Reshaping a nanobody against a DUF1311 protein

An isoleucine on a target helix, touched by several nanobody side chains at once, is the landmark of this binding site. It belongs to a DUF1311 domain-containing protein from Alcaligenaceae.

The target sequence is: MKNFYVLLVLPALLSPKLSHAQMYSGEYQQCNQAISTIDIIECVGKLTKKWDTRLNQAYKDLMERSNDAQKASLKTSQRLWIQYRDANCGFYADADGTISRIQASECLRHMTMQRSCEMEAANRGEGGPEPGCE

The starting nanobody is: QVQLQESGGGLVQAGGSLRLSCAASGRTSEIYIAGWFRQAPGKEREFVAAIFMDDGSTNYADSVKGRFTISRDNAKNTVYLQMNSLKPEDTAVYYCAALVLEPNFTFSRYWGQGTQVTVSS

Computed backbone of the complex, before any changes:
């Protein structure tokens, strides 16, 4: 019997542009000036609402220009994305303490922004990114 | 809509105690956070205490920790602020606030009218 062992080398993902700048950066920082948990959560929620509006518009536009197979794929991907978002951000909400509530709120804002930008990119094709989606 | 009504303010000597009440009506089941803010003359409104309505966890400003306790009575739709060891620096108008959860994890904030607390030396 030959001995088989796999040396699992974890790749060092050292790209600072993708891995560390996502949550708590950019527009979130205007919310971090508030001194209470209630104020921070309300502020982040307003930003999430703005991104949710953009996402819903991008979804509508993409559905209108899509063929039947694309429409089915888009419906399925969006349903799965909602489930993933809720589970992923629920991870933060399940931690103890009030900081976990800020983290869950920011998770929702960040994921909704990312999905909006992703869907707007699908709409525009080869053009440059939309505002806030660099 | 949520309506908030504070009561329990008044004049008290330093070292004394007061209990504020905030009775909520309307969409009370949608309240995510209830809390208290205060505003002294010529100063900005500042956070005092909050309670999360889902699990009862609490958060306090450093200036009131150990002296103030926020609590709730869900049957009465009322949030309380027990204020002990009061100092003249606690003199302010105290406002009840509620953050109501809306669809898509957005929020609306509601305020009460305020109740005056005056702590004399």
């Amino acid at each position: 019997m030959k001995n088989f062992y796999v040396l699992l080398v974890l790749p060092a993902l050292l790209s600072p542009k993708l891995s560390h700048a996502q949550m708590y950066s950019g527009e979130y920082q205007q919310c971090n000036q508030a001194i209470s948990t209630i104020d921070i959560i309300e502020c982040v929620g307003k930003l999430t609402k703005k991104w949710d509006t953009r996402l819903n518009q991008a979804y509508k536009d993409l559905m209108e220009r899509s063929n039947d197979a694309q429409k089915a794929s888009l419906k399925t991907s969006q349903r799965l994305w909602i489930q993933y978002r809720d589970a992923n951000c629920g991870f933060y909400a399940d931690a103890d303490g009030t900081i976990s509530r800020i983290q869950a709120s920011e998770c929702l804002r960040h994921m909704t922004m990312q999905r909006s930008c992703e869907m707007e990119a699908a709409n525009r094709g080869e053009g440059g990114p939309e505002p806030g989606c660099e | 809509q949520v309506q908030l009504q504070e009561s329990g303010g008044g004049l008290v000597q330093a070292g004394g105690s007061l209990r504020l009440s905030c009775a909520a009506s309307g969409r009370t089941s949608e309240i995510y956070i209830a809390g208290w803010f205060r505003q002294a003359p010529g100063k900005e409104r500042e956070f005092v205490a909050a309670i999360f309505m889902d699990d009862g966890s609490t958060n306090y400003a450093d200036s009131v920790k150990g002296r103030f306790t926020i609590s709730r009575d869900n049957a009465k739709n009322t949030v309380y602020l027990q204020m002990n060891s009061l100092k003249p620096e606690d003199t302010a108008v105290y406002y009840c606030a509620a953050l109501v959860l809306e669809p898509n994890f957005t929020f609306s904030r509601y305020w009460g009218q305020g109740t005056q607390v005056t702590v004399s030396s």

All structures and binding outcomes here are computed, with no experimental measurements behind them. Numbering runs sequentially along each chain and follows no antibody scheme.

That isoleucine, target I38, initially meets nanobody I33 in the CDR1 loop, F37 and F47 in the framework, and L99 and R109 in CDR3. Each step mutates the reference, meaning the best nanobody so far, and is judged against it.

Step 1 combines N104->R, T106->M, F107->Y and R109->K. N104, T106 and F107 rest on target D52, K49 and I41, respectively, while R109 touches target I38 and forms salt bridges with D39 and E42. With these mutations, predicted binding comes out weaker than for the reference. No reliable binding geometry emerges, so the contacts cannot say which change is responsible.

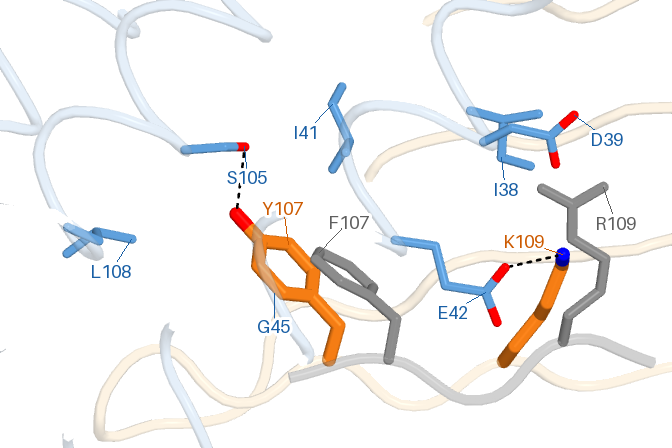
R109->K and F107->Y near target I38, D39, I41 and E42, with old side chains gray, new ones orange and target residues blue. Only one of the repeated predictions is pictured each time, with dashes for its possible hydrogen bonds; some don't hold up in repeat predictions, and the text doesn't count them.

Step 2 tries Y32->V, L99->W, T106->R and R109->N. Y32 grazes target I41 and R101, L99 and R109 share target I38 and E42, and T106 meets target K49. Should this set be adopted, the target is expected to be held more weakly. The variant's placement is uncertain. Crowding by tryptophan or repulsion between the new arginine and target K49 might contribute.

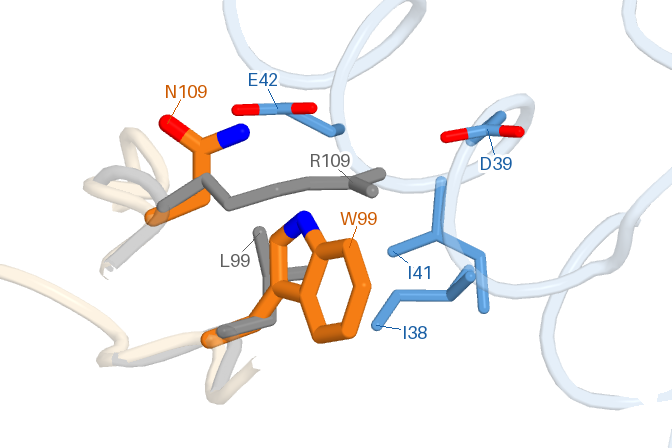
L99->W and R109->N, overlaid on the reference pose beside target I38, D39, I41 and E42.

Step 3 makes Y32->W, F52->D, L99->D and F105->A. Y32 and L99 sit as before, F52 in CDR2 contacts target T37, I41, T98 and R101, and F105 lies against target R85 and L108. The binder bearing these mutations is predicted to stick to the target worse than the reference. Its contacts cannot be assigned, but placing two carboxylates where hydrophobic groups pack is plausibly costly, since charges resist losing their water.

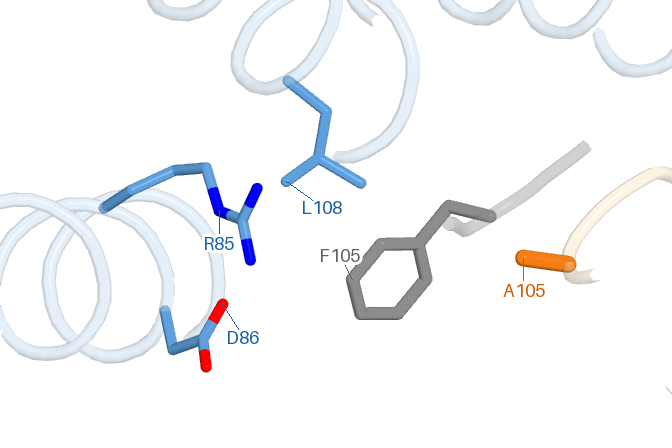
F105->A, overlaid on the reference pose beside target R85, D86 and L108.

Step 4 is I33->P alone, replacing a side chain that leans on target I38. In the prediction, this mutation appears detrimental to binding. No convincing complex results. Proline restricts the backbone and lacks an amide hydrogen, so it may distort the end of CDR1.

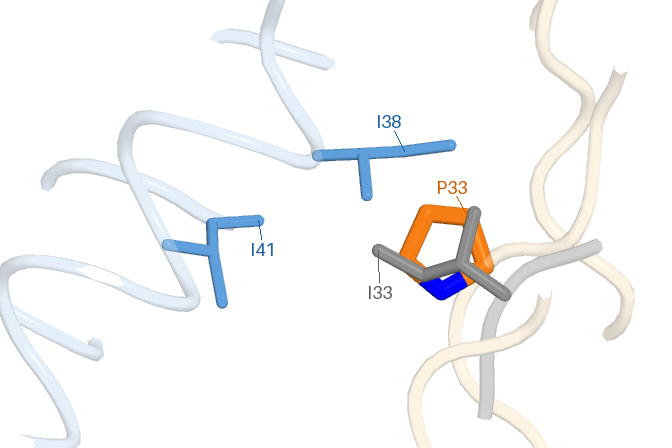
I33->P beside target I38 and I41.

Step 5 brings D54->I, D55->E, L99->H and F105->W. Both CDR2 aspartates form salt bridges with target R101, while L99 covers target I38 and E42, and F105 touches target R85 and L108. With these mutations, computed binding comes out weaker than for the reference, which is still the starting nanobody. The pose is unresolved, though a lost charge pair and a more polar residue at 99 are reasonable suspects.

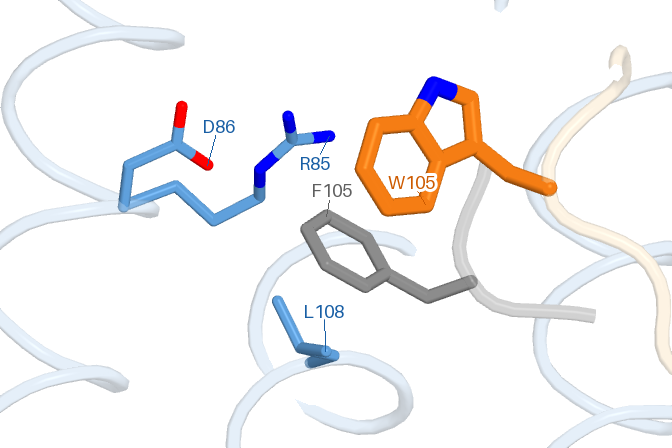
F105->W, superposed on the reference pose near target R85, D86 and L108.

Step 6 pairs N104->R with F107->Y, at positions touching target D52 and I41. Should the pair be adopted, the target is predicted to be held more tightly, so this variant becomes the reference. R104 makes a salt bridge to target D52 and a hydrogen bond to target N56. Y107 stays on target I41, which L99 now reaches too. The arginine's polar contacts offer a likely explanation, although neither mutation is tested alone. Comparison with step 1 places the trouble there in T106->M, R109->K or both.

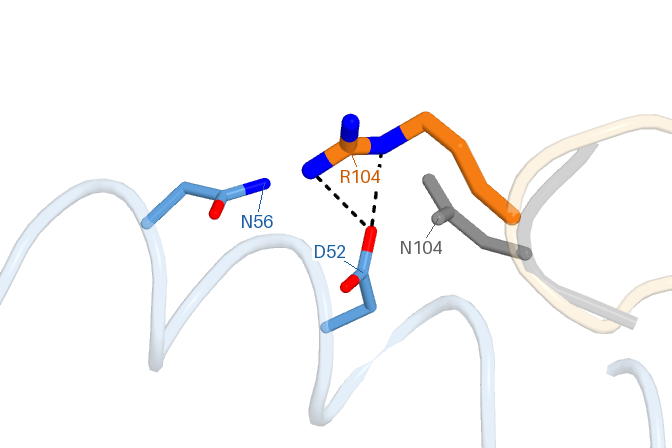
N104->R with target D52 and N56.

Step 7 introduces A50->K, N59->T, R104->Q and F105->E. In CDR2, A50 has no lasting target contact and N59 hydrogen-bonds to target T37. R104 engages target D52 and N56, and F105 rests on target R85. The binder bearing this set is modelled as sticking far worse than the reference. It finds no dependable pose. Removing the arginine's charge could matter, as could forcing lysine into an alanine's space.

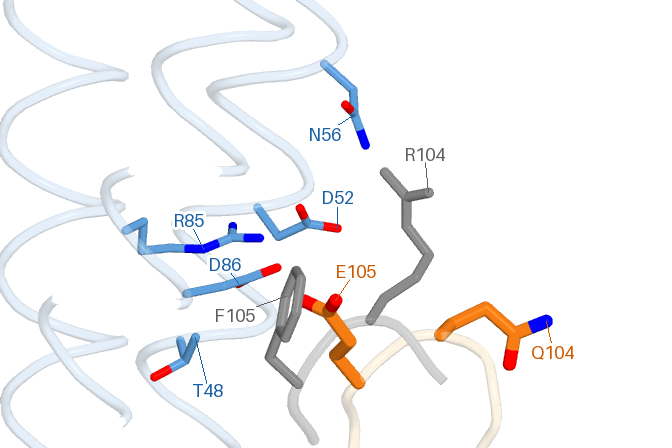
F105->E and R104->Q, overlaid on the reference pose near target D52, N56, R85 and D86.

Step 8 applies I33->E, F105->A, T106->Q and R109->V. The first three positions touch target I38, R85 and K49, respectively, and R109 lies on target I38 while pairing with D39 and E42. Together these mutations appear beneficial to predicted binding, and all are carried forward.

The nanobody shifts on the target. E33 contacts target T37 and I38, A105 only brushes the surface around target C89, Q106 reaches target L108, and V109 sits against target I38 and E42. Framework R45 now supplies a salt bridge to target E42, while F47 gains target I35 and A97 gains target I38. F52 keeps only target T98. The gain probably reflects this whole rearrangement, which seems to compensate for losing the salt bridges of R109.

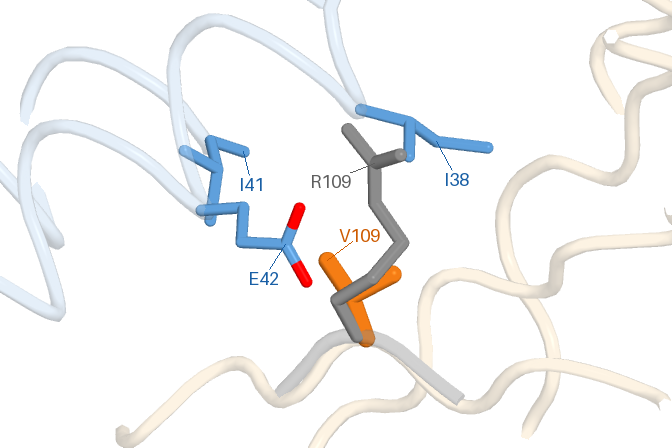
R109->V beside target I38, I41 and E42, with the previous binder overlaid on the new pose.

Step 9 tests L101->Q, at a CDR3 position with no persistent target contact. With L101->Q, predicted binding comes out about equal to the reference, which is retained. Glutamine finds no steady partner either. L99 loses touch with target R101, and Y107 with target A93 and A104, suggesting that those contacts contribute little.

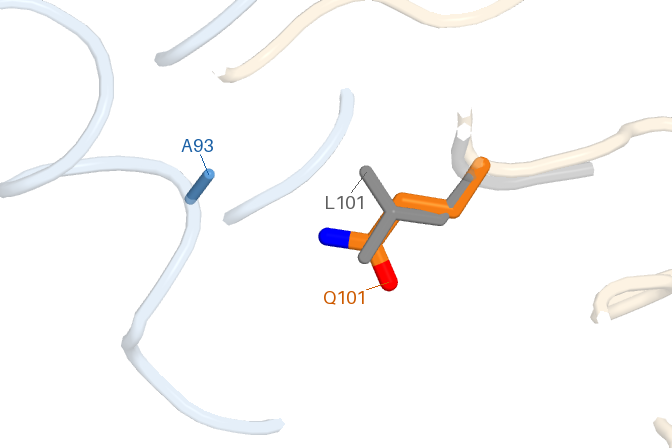
L101->Q near target A93.

Step 10 groups E33->S, F52->K, A97->Y and Y107->F. E33 meets target T37 and I38, F52 target T98, and A97 target I38, while Y107 lies across target A93, R101 and A104. Should these be adopted, the target is expected to be held far more weakly. No trustworthy arrangement is found. Tyrosine may be too large beside target I38, and lysine may be unwelcome near target R101.

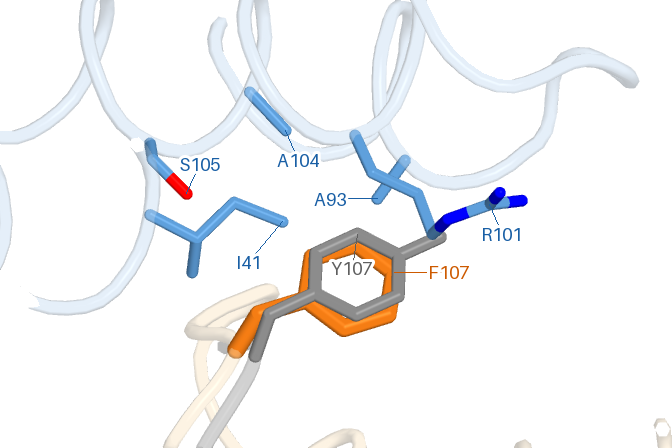
Y107->F among target I41, A93, R101, A104 and S105.

Step 11 couples Y107->F with V109->F. Y107 has the contacts just described, and V109 nestles against target I38 and E42. The binder bearing both is predicted to stick far worse than the reference. Its pose is undetermined, but a phenyl ring could well overfill the valine's space. This step alone cannot separate that effect from losing the tyrosine hydroxyl.

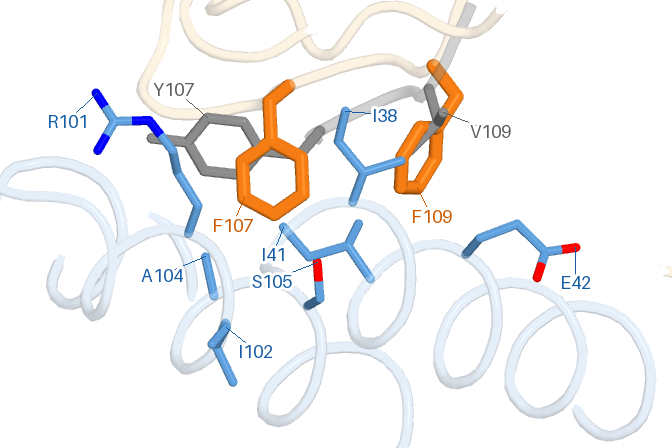
Y107->F and V109->F near target I38, I41, E42 and R101.

Step 12 makes M53->W, where the CDR2 methionine has no regular contact with the target. This mutation appears inconsequential for computed binding and is not kept. Tryptophan also stays out of the interface, which probably explains why its bulk is tolerated.

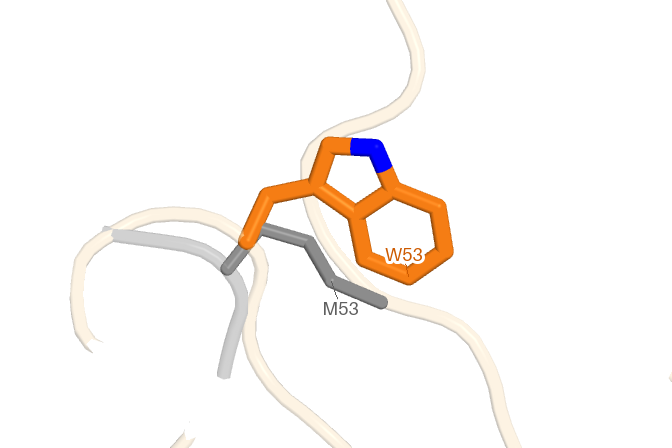
M53->W, with no target residue close enough to show.

Step 13 combines D54->W, N59->G and R104->Y. D54 pairs with target R101, and N59 skims target I35. Since the shift, R104 forms a salt bridge with target D86, close to the like charge of target R85. With these mutations, modelled binding comes out far weaker than for the reference. There is no reliable complex to inspect, but giving up salt bridges in both CDR2 and CDR3 is a plausible cause.

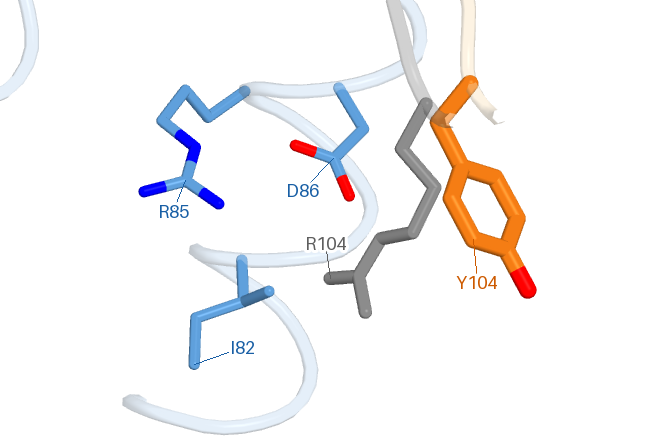
R104->Y beside target I82, R85 and D86.

Step 14 is P103->S, at a CDR3 proline with no sustained target contact. Should it be adopted, the target is predicted to be held more tightly, and it enters the reference. Serine makes no steady contact itself, but neighbouring R104 moves away from target R85, settles on target G90 and pairs with target D94. A105 closes onto target C89, while Y107 releases target A93 and A104. Removing proline probably frees the loop to place its arginine in a better electrostatic setting.

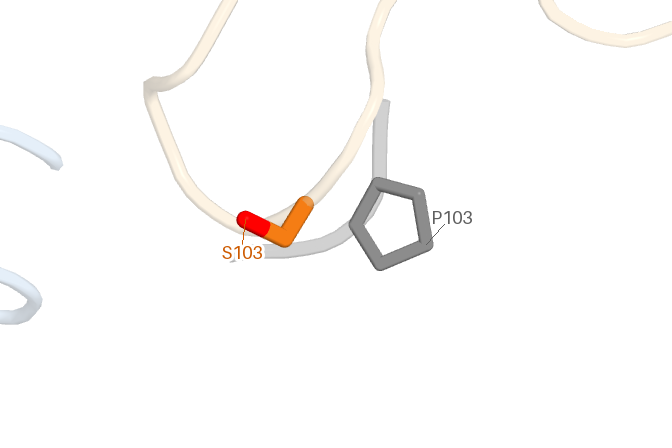
P103->S, with no target residue near enough to draw.

Step 15 joins Y32->W, L101->Q and Y107->F. Both tyrosines lie against target R101, while nanobody L101 has no steady partner. The combination appears beneficial to predicted binding and is kept. W32 and F107 still contact target R101, and nanobody Q101 remains free. The rings may fit the arginine better, though the unchanged contacts do not explain the gain. Since phenylalanine is acceptable at 107 here, V109->F becomes the likelier cause of the loss in step 11.

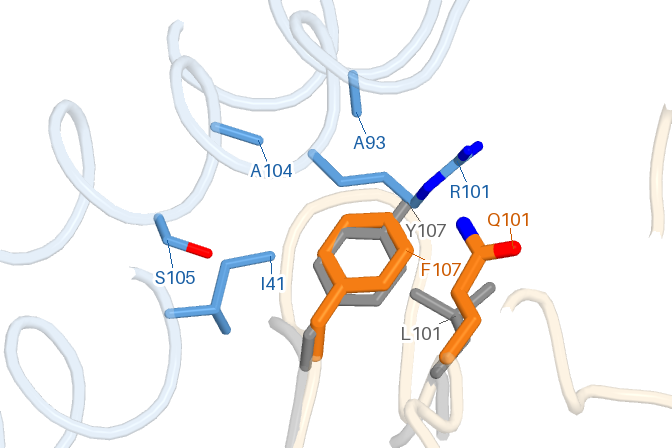
Y107->F and L101->Q near target I41, A93, R101 and A104.

This variant is the best overall, with a confidently modelled interface and far better predicted binding than the start. It carries Y32->W, I33->E, L101->Q, P103->S, N104->R, F105->A, T106->Q and R109->V, while position 107 has returned to phenylalanine.

Its sequence is: QVQLQESGGGLVQAGGSLRLSCAASGRTSEIWEAGWFRQAPGKEREFVAAIFMDDGSTNYADSVKGRFTISRDNAKNTVYLQMNSLKPEDTAVYYCAALVQESRAQFSVYWGQGTQVTVSS

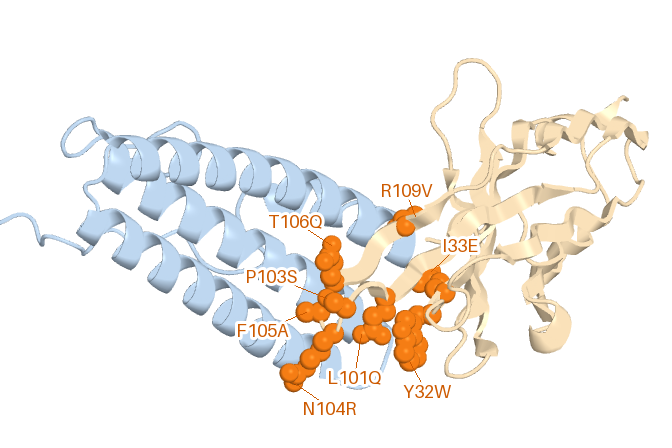
The final complex, with the target pale blue, the nanobody pale orange and side chains that differ from the start as orange spheres.

The predictions favor a binder that surrounds target I38 with closely fitting, mostly hydrophobic side chains: framework F37 and W111, small A97 and compact V109, with E33 alongside. W111 also hydrogen-bonds to target E42, and F47 covers target I35 and S36. Target R101 is best served by an acid at nanobody position 54, aromatic rings at 32 and 107, and leucine at 99, which also meets target I41. Nearby, F52 covers target T98. In CDR3, the favored arrangement has serine at 103 and an arginine at 104 that reaches target D94, with A105 and Q106 against target C89 and L108.

The predictions argue against proline at nanobody position 33 or 103, each compared on its own. More tentatively, because the evidence comes from grouped mutations, they disfavor large rings at 97 or 109, charged residues at 52, and replacing L99, D54 or R104. Nanobody positions 53 and 101 make no steady contact and tolerate the substitutions tried.